Designing a Minibinder for an Anti-Sigma B Factor Antagonist

The target is an anti-sigma B factor antagonist from Rhodospirillaceae: MILKQQDNTAVVHLSGALTHTAFGRFNDVLDHMRATGAQSYVLDLAEVPFIDSSGIGMLLMSQEVAEQRECSLTLRCVEPAVWSILEQAHVTELFVLEDGRTSEAA

The starting design is a helical minibinder of 93 residues: SPVTFEELQKIADEFAKLLAMDLDDEILEKLIRLTRLFGILIMKYFIRLDNIIKSDKSSKKEKKEADKNAKEAVKLDKKFQAYVFELLDKLNQ

Structure prediction before any mutation:
Amino acid sequence: MILKQQDNTAVVHLSGALTHTAFGRFNDVLDHMRATGAQSYVLDLAEVPFIDSSGIGMLLMSQEVAEQRECSLTLRCVEPAVWSILEQAHVTELFVLEDGRTSEAA
Amino acid sequence: SPVTFEELQKIADEFAKLLAMDLDDEILEKLIRLTRLFGILIMKYFIRLDNIIKSDKSSKKEKKEADKNAKEAVKLDKKFQAYVFELLDKLNQ
């Protein structure tokens, strides 16, 4: 899990399964967002083959923090299997989506 | 108040109960809400346990108990994930 920031945009490259094992490093991302970090965050899921309930919780907490900080939060490169899980949990509705998978237009 | 393992277990049990029923729109909506709720609460639970494990203010006994509780939470999380996959299988029929 790697955070790279340029100007007012931070890109978080997530890797491996988004399960309980990722929560420590993901909490570092949440702390970065809570501090005056960036105005725009991108969560890149290109290297995330699997997500479980803990991973859903991580994404939901990031959206909650983004709303509180009034920063933008975008998901990108979501693999089909992960997308299906997020869509069923209605998580995709809460994010701006980039590259490929998008929610139905409102 | 802090998330308890008992609360997480109750959510998982309710999910399993509803999953065994005929899935209409109302039951599906409840299952989706429980999925989201479990995800948020299990994440908060793991963060709290991790904070205890990493803190210099925690005793060795407290760290050992938190590690044990984290291992039990992992088992519950895996069980809950199996329920979620069972739901997905049903929806793809």
């Amino acid at each position: 899990m790697i955070l790279k920031q340029q100007d007012n945009t931070a890109v978080v490259h997530l890797s491996g399964a988004l399960t309980h094992t990722a929560f420590g490093r993901f909490n570092d991302v949440l702390d970065h967002m809570r501090a005056t970090g960036a105005q725009s965050y991108v969560l890149d899921l290109a290297e995330v083959p699997f997500i479980d309930s803990s991973g859903i919780g991580m994404l939901l907490m990031s959206q909650e923090v983004a709303e509180q900080r009034e920063c933008s939060l975008t998901l990108r490169c979501v693999e089909p299997a992960v997308w299906s899980i997020l869509e069923q949990a209605h998580v995709t509705e809460l994010f701006v989506l980039e590259d490929g998978r998008t929610s139905e237009a409102a | 108040s802090p998330v308890t393992f008992e609360e997480l277990q109750k959510i998982a049990d309710e999910f399993a109960k509803l999953l065994a029923m005929d899935l209409d729109d109302e039951i599906l909506e409840k299952l989706i809400r429980l999925t989201r709720l479990f995800g948020i609460l299990i994440m908060k639970y793991f963060i709290r346990l991790d904070n205890i494990i990493k803190s210099d203010k925690s005793s060795k006994k407290e760290k050992k108990e938190a590690d044990k509780n984290a291992k039990e939470a992992v088992k519950l999380d895996k069980k809950f994930q199996a329920y979620v996959f069972e739901l997905l299988d049903k929806l793809n029929q």

The target site spans helix residues, including H20, F23, N27, S53, S54, L60, M61 and Q88, and loop residues such as F50 and D52. All structures and outcomes here are computed predictions, with no experiment behind them.

Each trial makes one mutation in the incumbent, the best binder so far. The starting design has no reliably predicted placement on the target.

Q: Trial 1 changes R to V at position 36, in the binder's second helix, with no dependable contacts to go on. What happens?

A: The mutation is computed to be unfavorable. The binder remains unplaced, so contacts cannot say why.

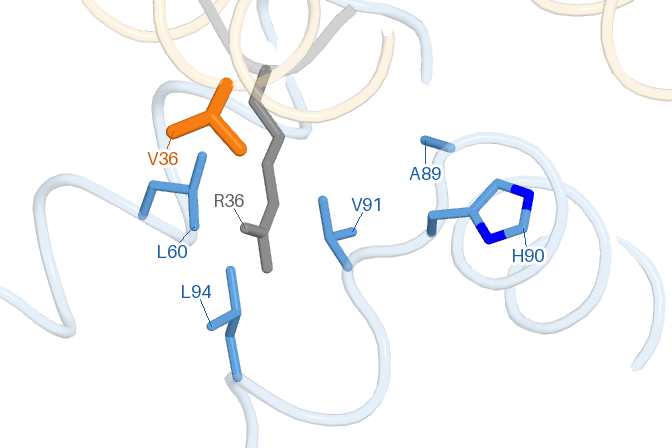
R to V at position 36, with the old side chain gray, the new one orange, and target L60, A89 and V91 blue. Here and below, any dashes link polar atoms that lie close in one sampled model; the text follows the consensus of the predictions, so the two can differ.

Q: Trial 2 changes V to H at position 74, in the third helix, again without known contacts. How does it fare?

A: The modelled interaction gets weaker, and there is still no trustworthy arrangement to interpret.

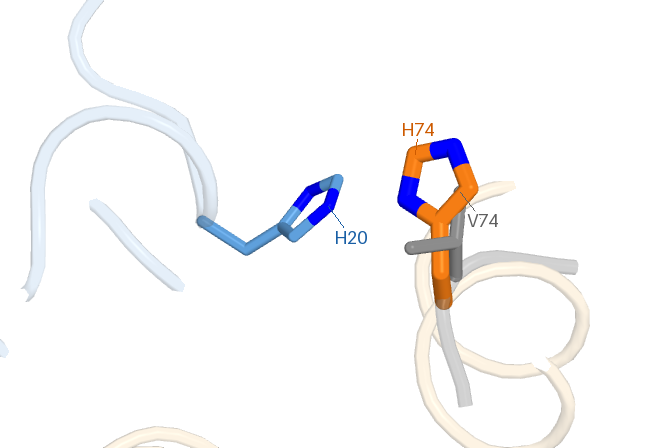
V to H at position 74, with target H20.

Q: Trial 3 changes L to F at position 88, another third-helix residue with no established partner. What does a ring do here?

A: It is computed to be strongly favorable, and this design becomes the incumbent. The binder now has a defined placement, with its F88 against target Q88. The broad ring probably supplies packing that leucine cannot.

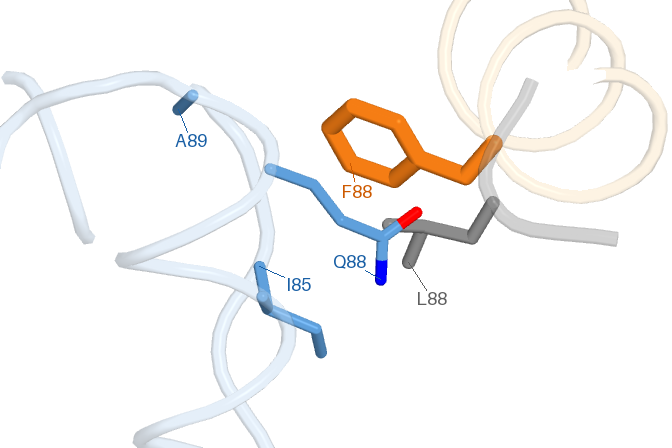
L to F at position 88, with target I85, Q88 and A89.

Q: Trial 4 changes I to Y at position 42, a second-helix residue that grazes target S54. What follows?

A: This is expected to hurt badly, and the placement becomes uncertain. Tyrosine may be too bulky for the space.

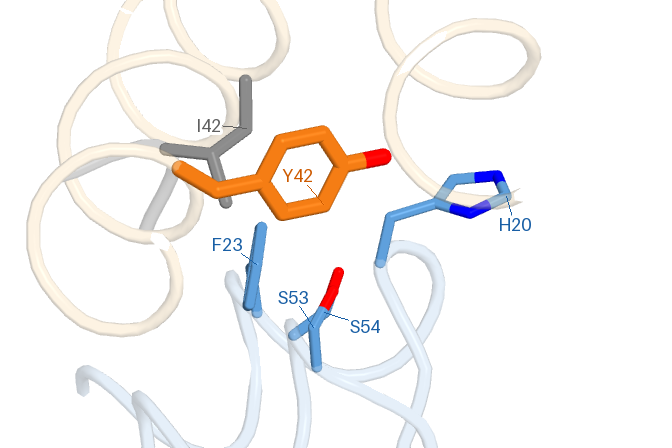
I to Y at position 42, with target H20, F23, S53 and S54.

Q: Trial 5 changes R to K at position 36. The arginine lies against target L60 and V91 and hydrogen-bonds to the backbone of A89. Does the choice of positive residue matter?

A: The modelled interaction gets weaker. Lysine keeps the packing, and binder I42 settles against target S54, but the backbone bond disappears. That bond likely depends on arginine's longer reach and guanidinium group.

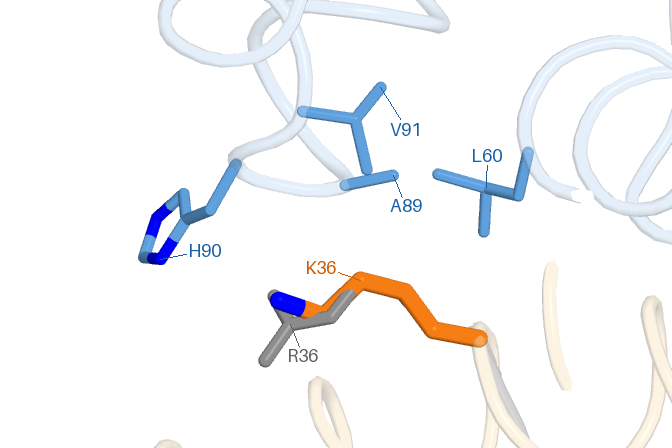
R to K at position 36, with target L60, A89 and V91.

Q: Trial 6 changes V to A at position 74, where valine rests on target H20. What does trimming it do?

A: Predicted binding is about the same, so the incumbent stays. Alanine still meets H20, as does binder M43 now, and binder Q81 gains a hydrogen bond to target S54. Valine's extra bulk seems dispensable.

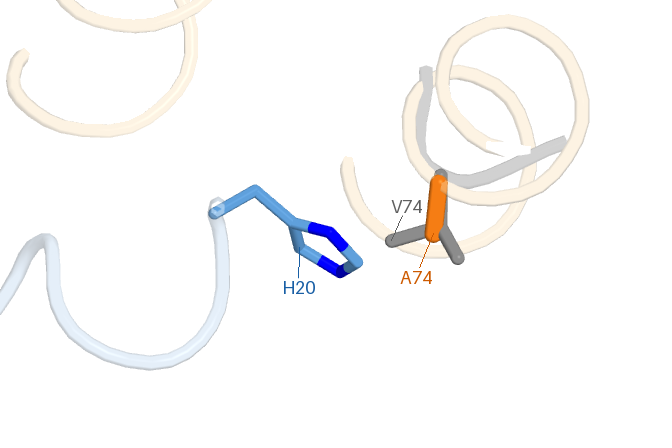
V to A at position 74, with target H20.

Q: Trial 7 changes D to N at position 50, a second-helix residue touching target F23. What comes of removing the charge?

A: It is computed to be unfavorable. Asparagine holds no lasting contact. Binder M43 trades target S54 for M61, and binder Q81 bonds to S54. Losing the F23 contact may be the cost, though the role of charge is unclear.

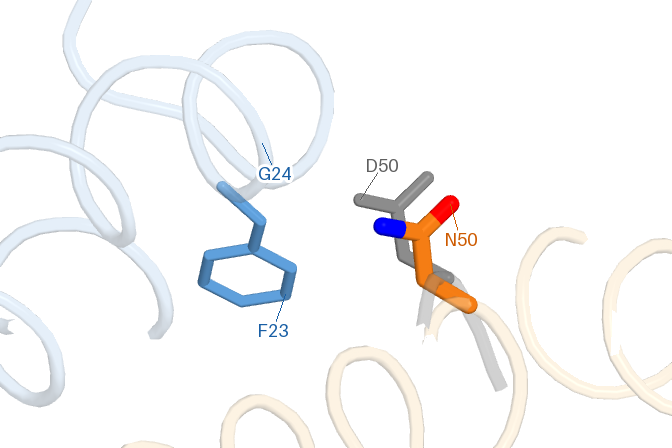
D to N at position 50, with target F23 and G24.

Q: Trial 8 changes I to F at position 47, where the second helix meets target N27 and M61. How does a ring fare here?

A: The modelled interaction gets much weaker, and the binder loses its defined placement. The ring plausibly crowds a spot that isoleucine already fills.

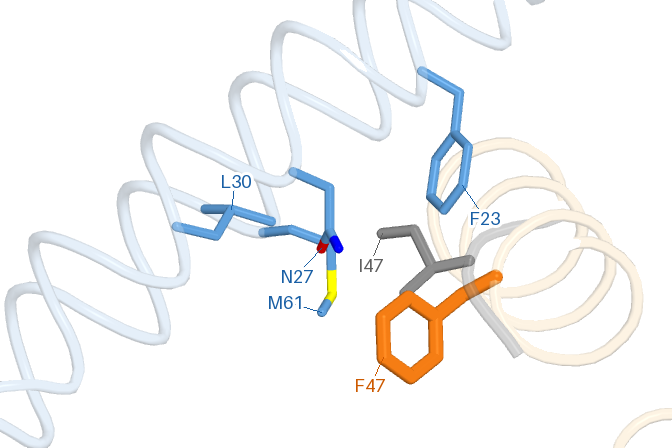
I to F at position 47, with target F23, N27 and M61.

Q: Trial 9 changes V to L at position 74, against target H20. What does a longer side chain do?

A: It is expected to hurt, although leucine still touches H20. With alanine tolerated and histidine also unfavorable, room here appears limited.

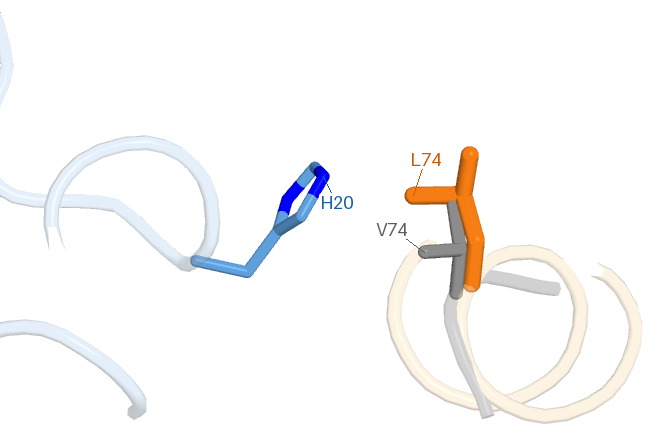
V to L at position 74, with target H20.

Q: Trial 10 changes F to T at position 88, replacing the ring on target Q88 with a small polar group. What results?

A: The mutation is computed to be strongly unfavorable, leaving no reliable placement. Threonine probably offers too little packing surface.

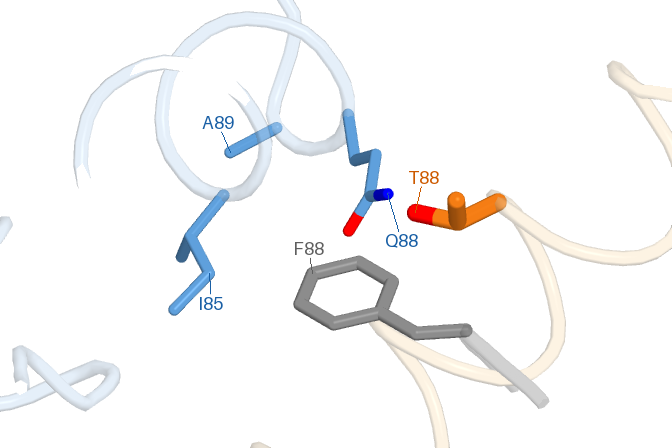
F to T at position 88, with target I85, Q88 and A89.

Q: Trial 11 changes F to I at position 88. How does a branched hydrocarbon serve at that contact with target Q88?

A: Again the modelled interaction gets far weaker and the placement uncertain. Leucine, threonine and isoleucine all trail phenylalanine, suggesting that the ring's size or flatness matters beyond hydrophobicity.

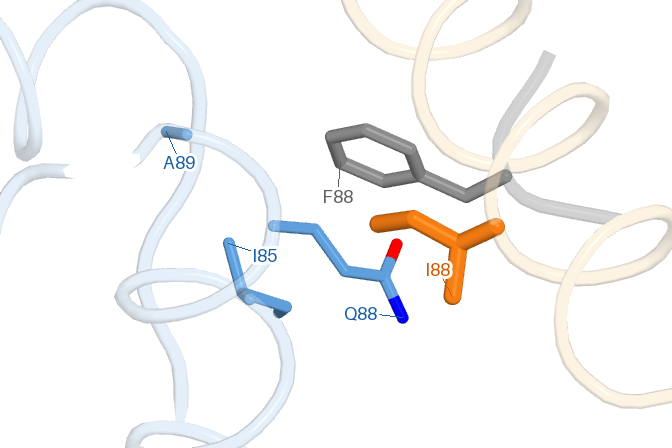
F to I at position 88, with target I85, Q88 and A89.

Q: Trial 12 changes F to L at position 85, a third-helix ring lying against target F50, D52 and I85. What is the effect?

A: It is computed to be roughly neutral, and the incumbent stays. Leucine keeps no consistent target contact, so the contacts do not explain this tolerance.

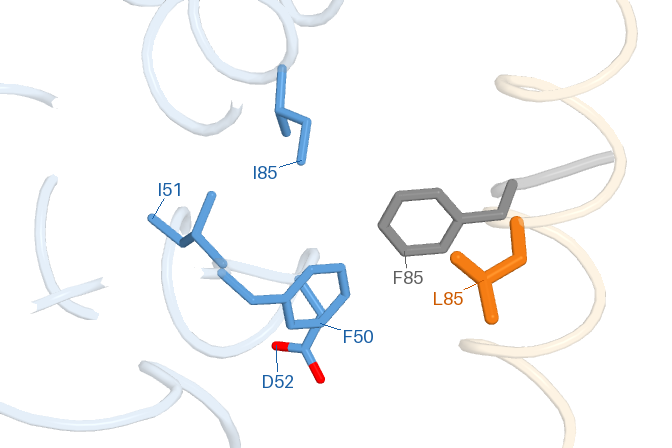
F to L at position 85, with target F50, D52 and I85.

Q: Trial 13 changes F to M at position 38, a second-helix residue that only brushes target S53. What happens?

A: The mutation is expected to help, and it joins the incumbent. Methionine has no persistent target contact, but binder Q81 gains a hydrogen bond to target S54. The benefit may be indirect, through how the helices settle, since that bond also appears in trials 6 and 7 without improvement.

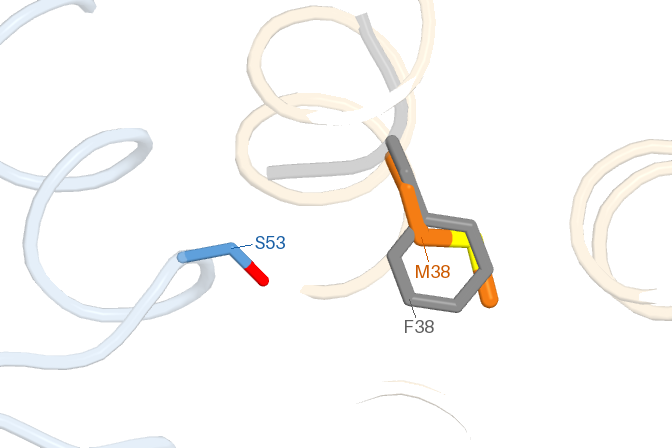
F to M at position 38, with target S53.

Q: Trial 14 changes N to K at position 92, which hydrogen-bonds to target Q88 from the end of the third helix. What follows?

A: The modelled interaction hardly changes, and the incumbent keeps asparagine. Lysine only skims Q88, suggesting that the bond contributes little.

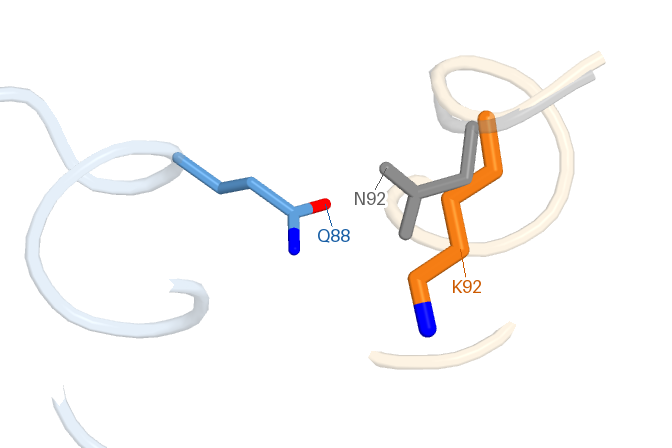
N to K at position 92, with target Q88.

Q: Trial 15 changes Q to L at position 81, in the third helix. The glutamine contacts target D52 and hydrogen-bonds to S53, its backbone, and S54. How does a nonpolar residue fare?

A: It is expected to hurt greatly, and no dependable placement remains. Leucine's side chain cannot form hydrogen bonds, which likely leaves this polar patch unsatisfied.

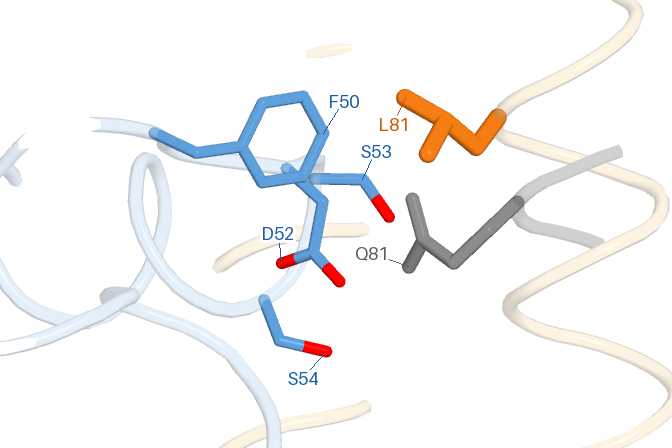
Q to L at position 81, with target D52, S53 and S54.

Q: Trial 16 changes M to I at position 43, where the second helix touches target F23 and M58. What does branching do?

A: The modelled interaction gets stronger, giving a new incumbent. Isoleucine keeps both contacts and adds target H20, S54 and M61, while binder I40 reaches target G57. The stiffer side chain probably seats the helix more snugly.

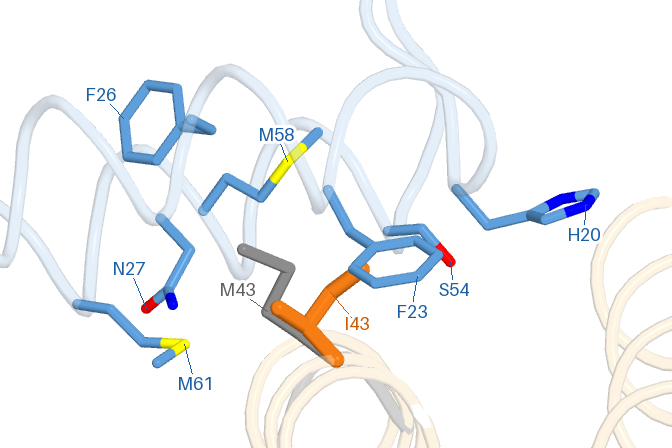
M to I at position 43, with target H20, F23, S54, M58 and M61.

Q: Trial 17 changes L to Y at position 91, a third-helix residue in glancing contact with target Q88. What results?

A: Little difference is predicted, so the incumbent stands. Tyrosine finds no stable partner on the target, perhaps because it lies at the interface's edge.

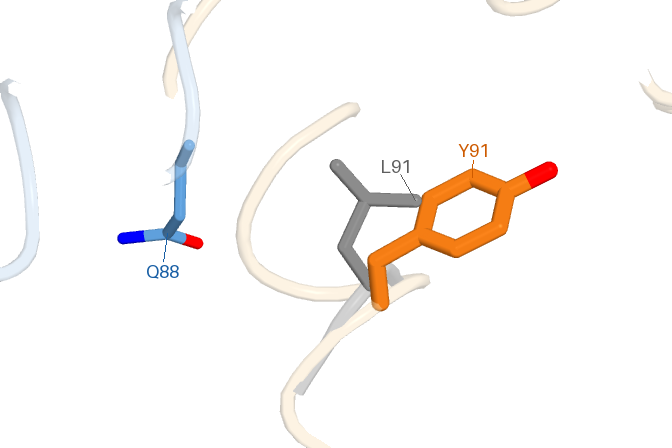
L to Y at position 91, with target Q88.

The best design overall carries L to F at position 88, F to M at position 38 and M to I at position 43. It is computed to be far more favorable than the start, with a confidently predicted interface.

Its sequence is: SPVTFEELQKIADEFAKLLAMDLDDEILEKLIRLTRLMGILIIKYFIRLDNIIKSDKSSKKEKKEADKNAKEAVKLDKKFQAYVFELFDKLNQ

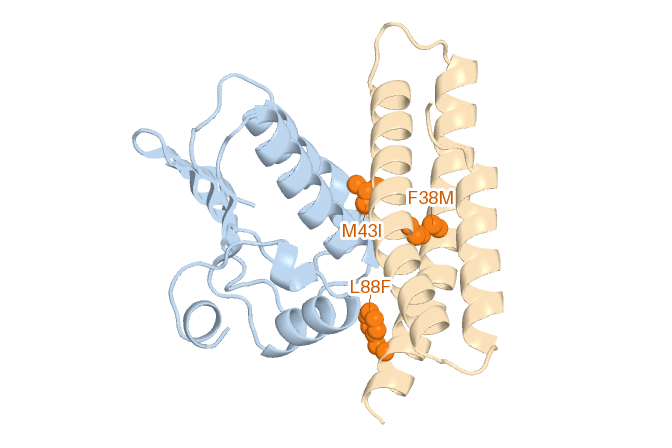
The whole final complex, with the target pale blue, the binder pale orange, and side chains that differ from the start as orange spheres.

What does this target want from a binder? On the binder's third helix, the predictions favor phenylalanine at 88 against target Q88, and glutamine at 81 to hydrogen-bond with target S53 and S54. On the second helix, they favor arginine at 36 to reach the backbone of target A89, isoleucines at 43 and 47 along the surface around target F23, N27 and M61, and aspartate over asparagine at 50. Methionine is preferred to phenylalanine at 38, apparently indirectly. The model also shows binder K44 in a salt bridge with target E64, and binder D77 bonding to target H20 and S54, though no trial tests either.

The predictions disfavor large rings at binder positions 42 and 47, residues bigger than valine at 74, removal of the ring at 88, and loss of the hydrogen bonds at 36 and 81. Positions 85, 91 and 92 tolerate the mutations tried, so a visible contact alone does not show how much a residue adds to predicted binding.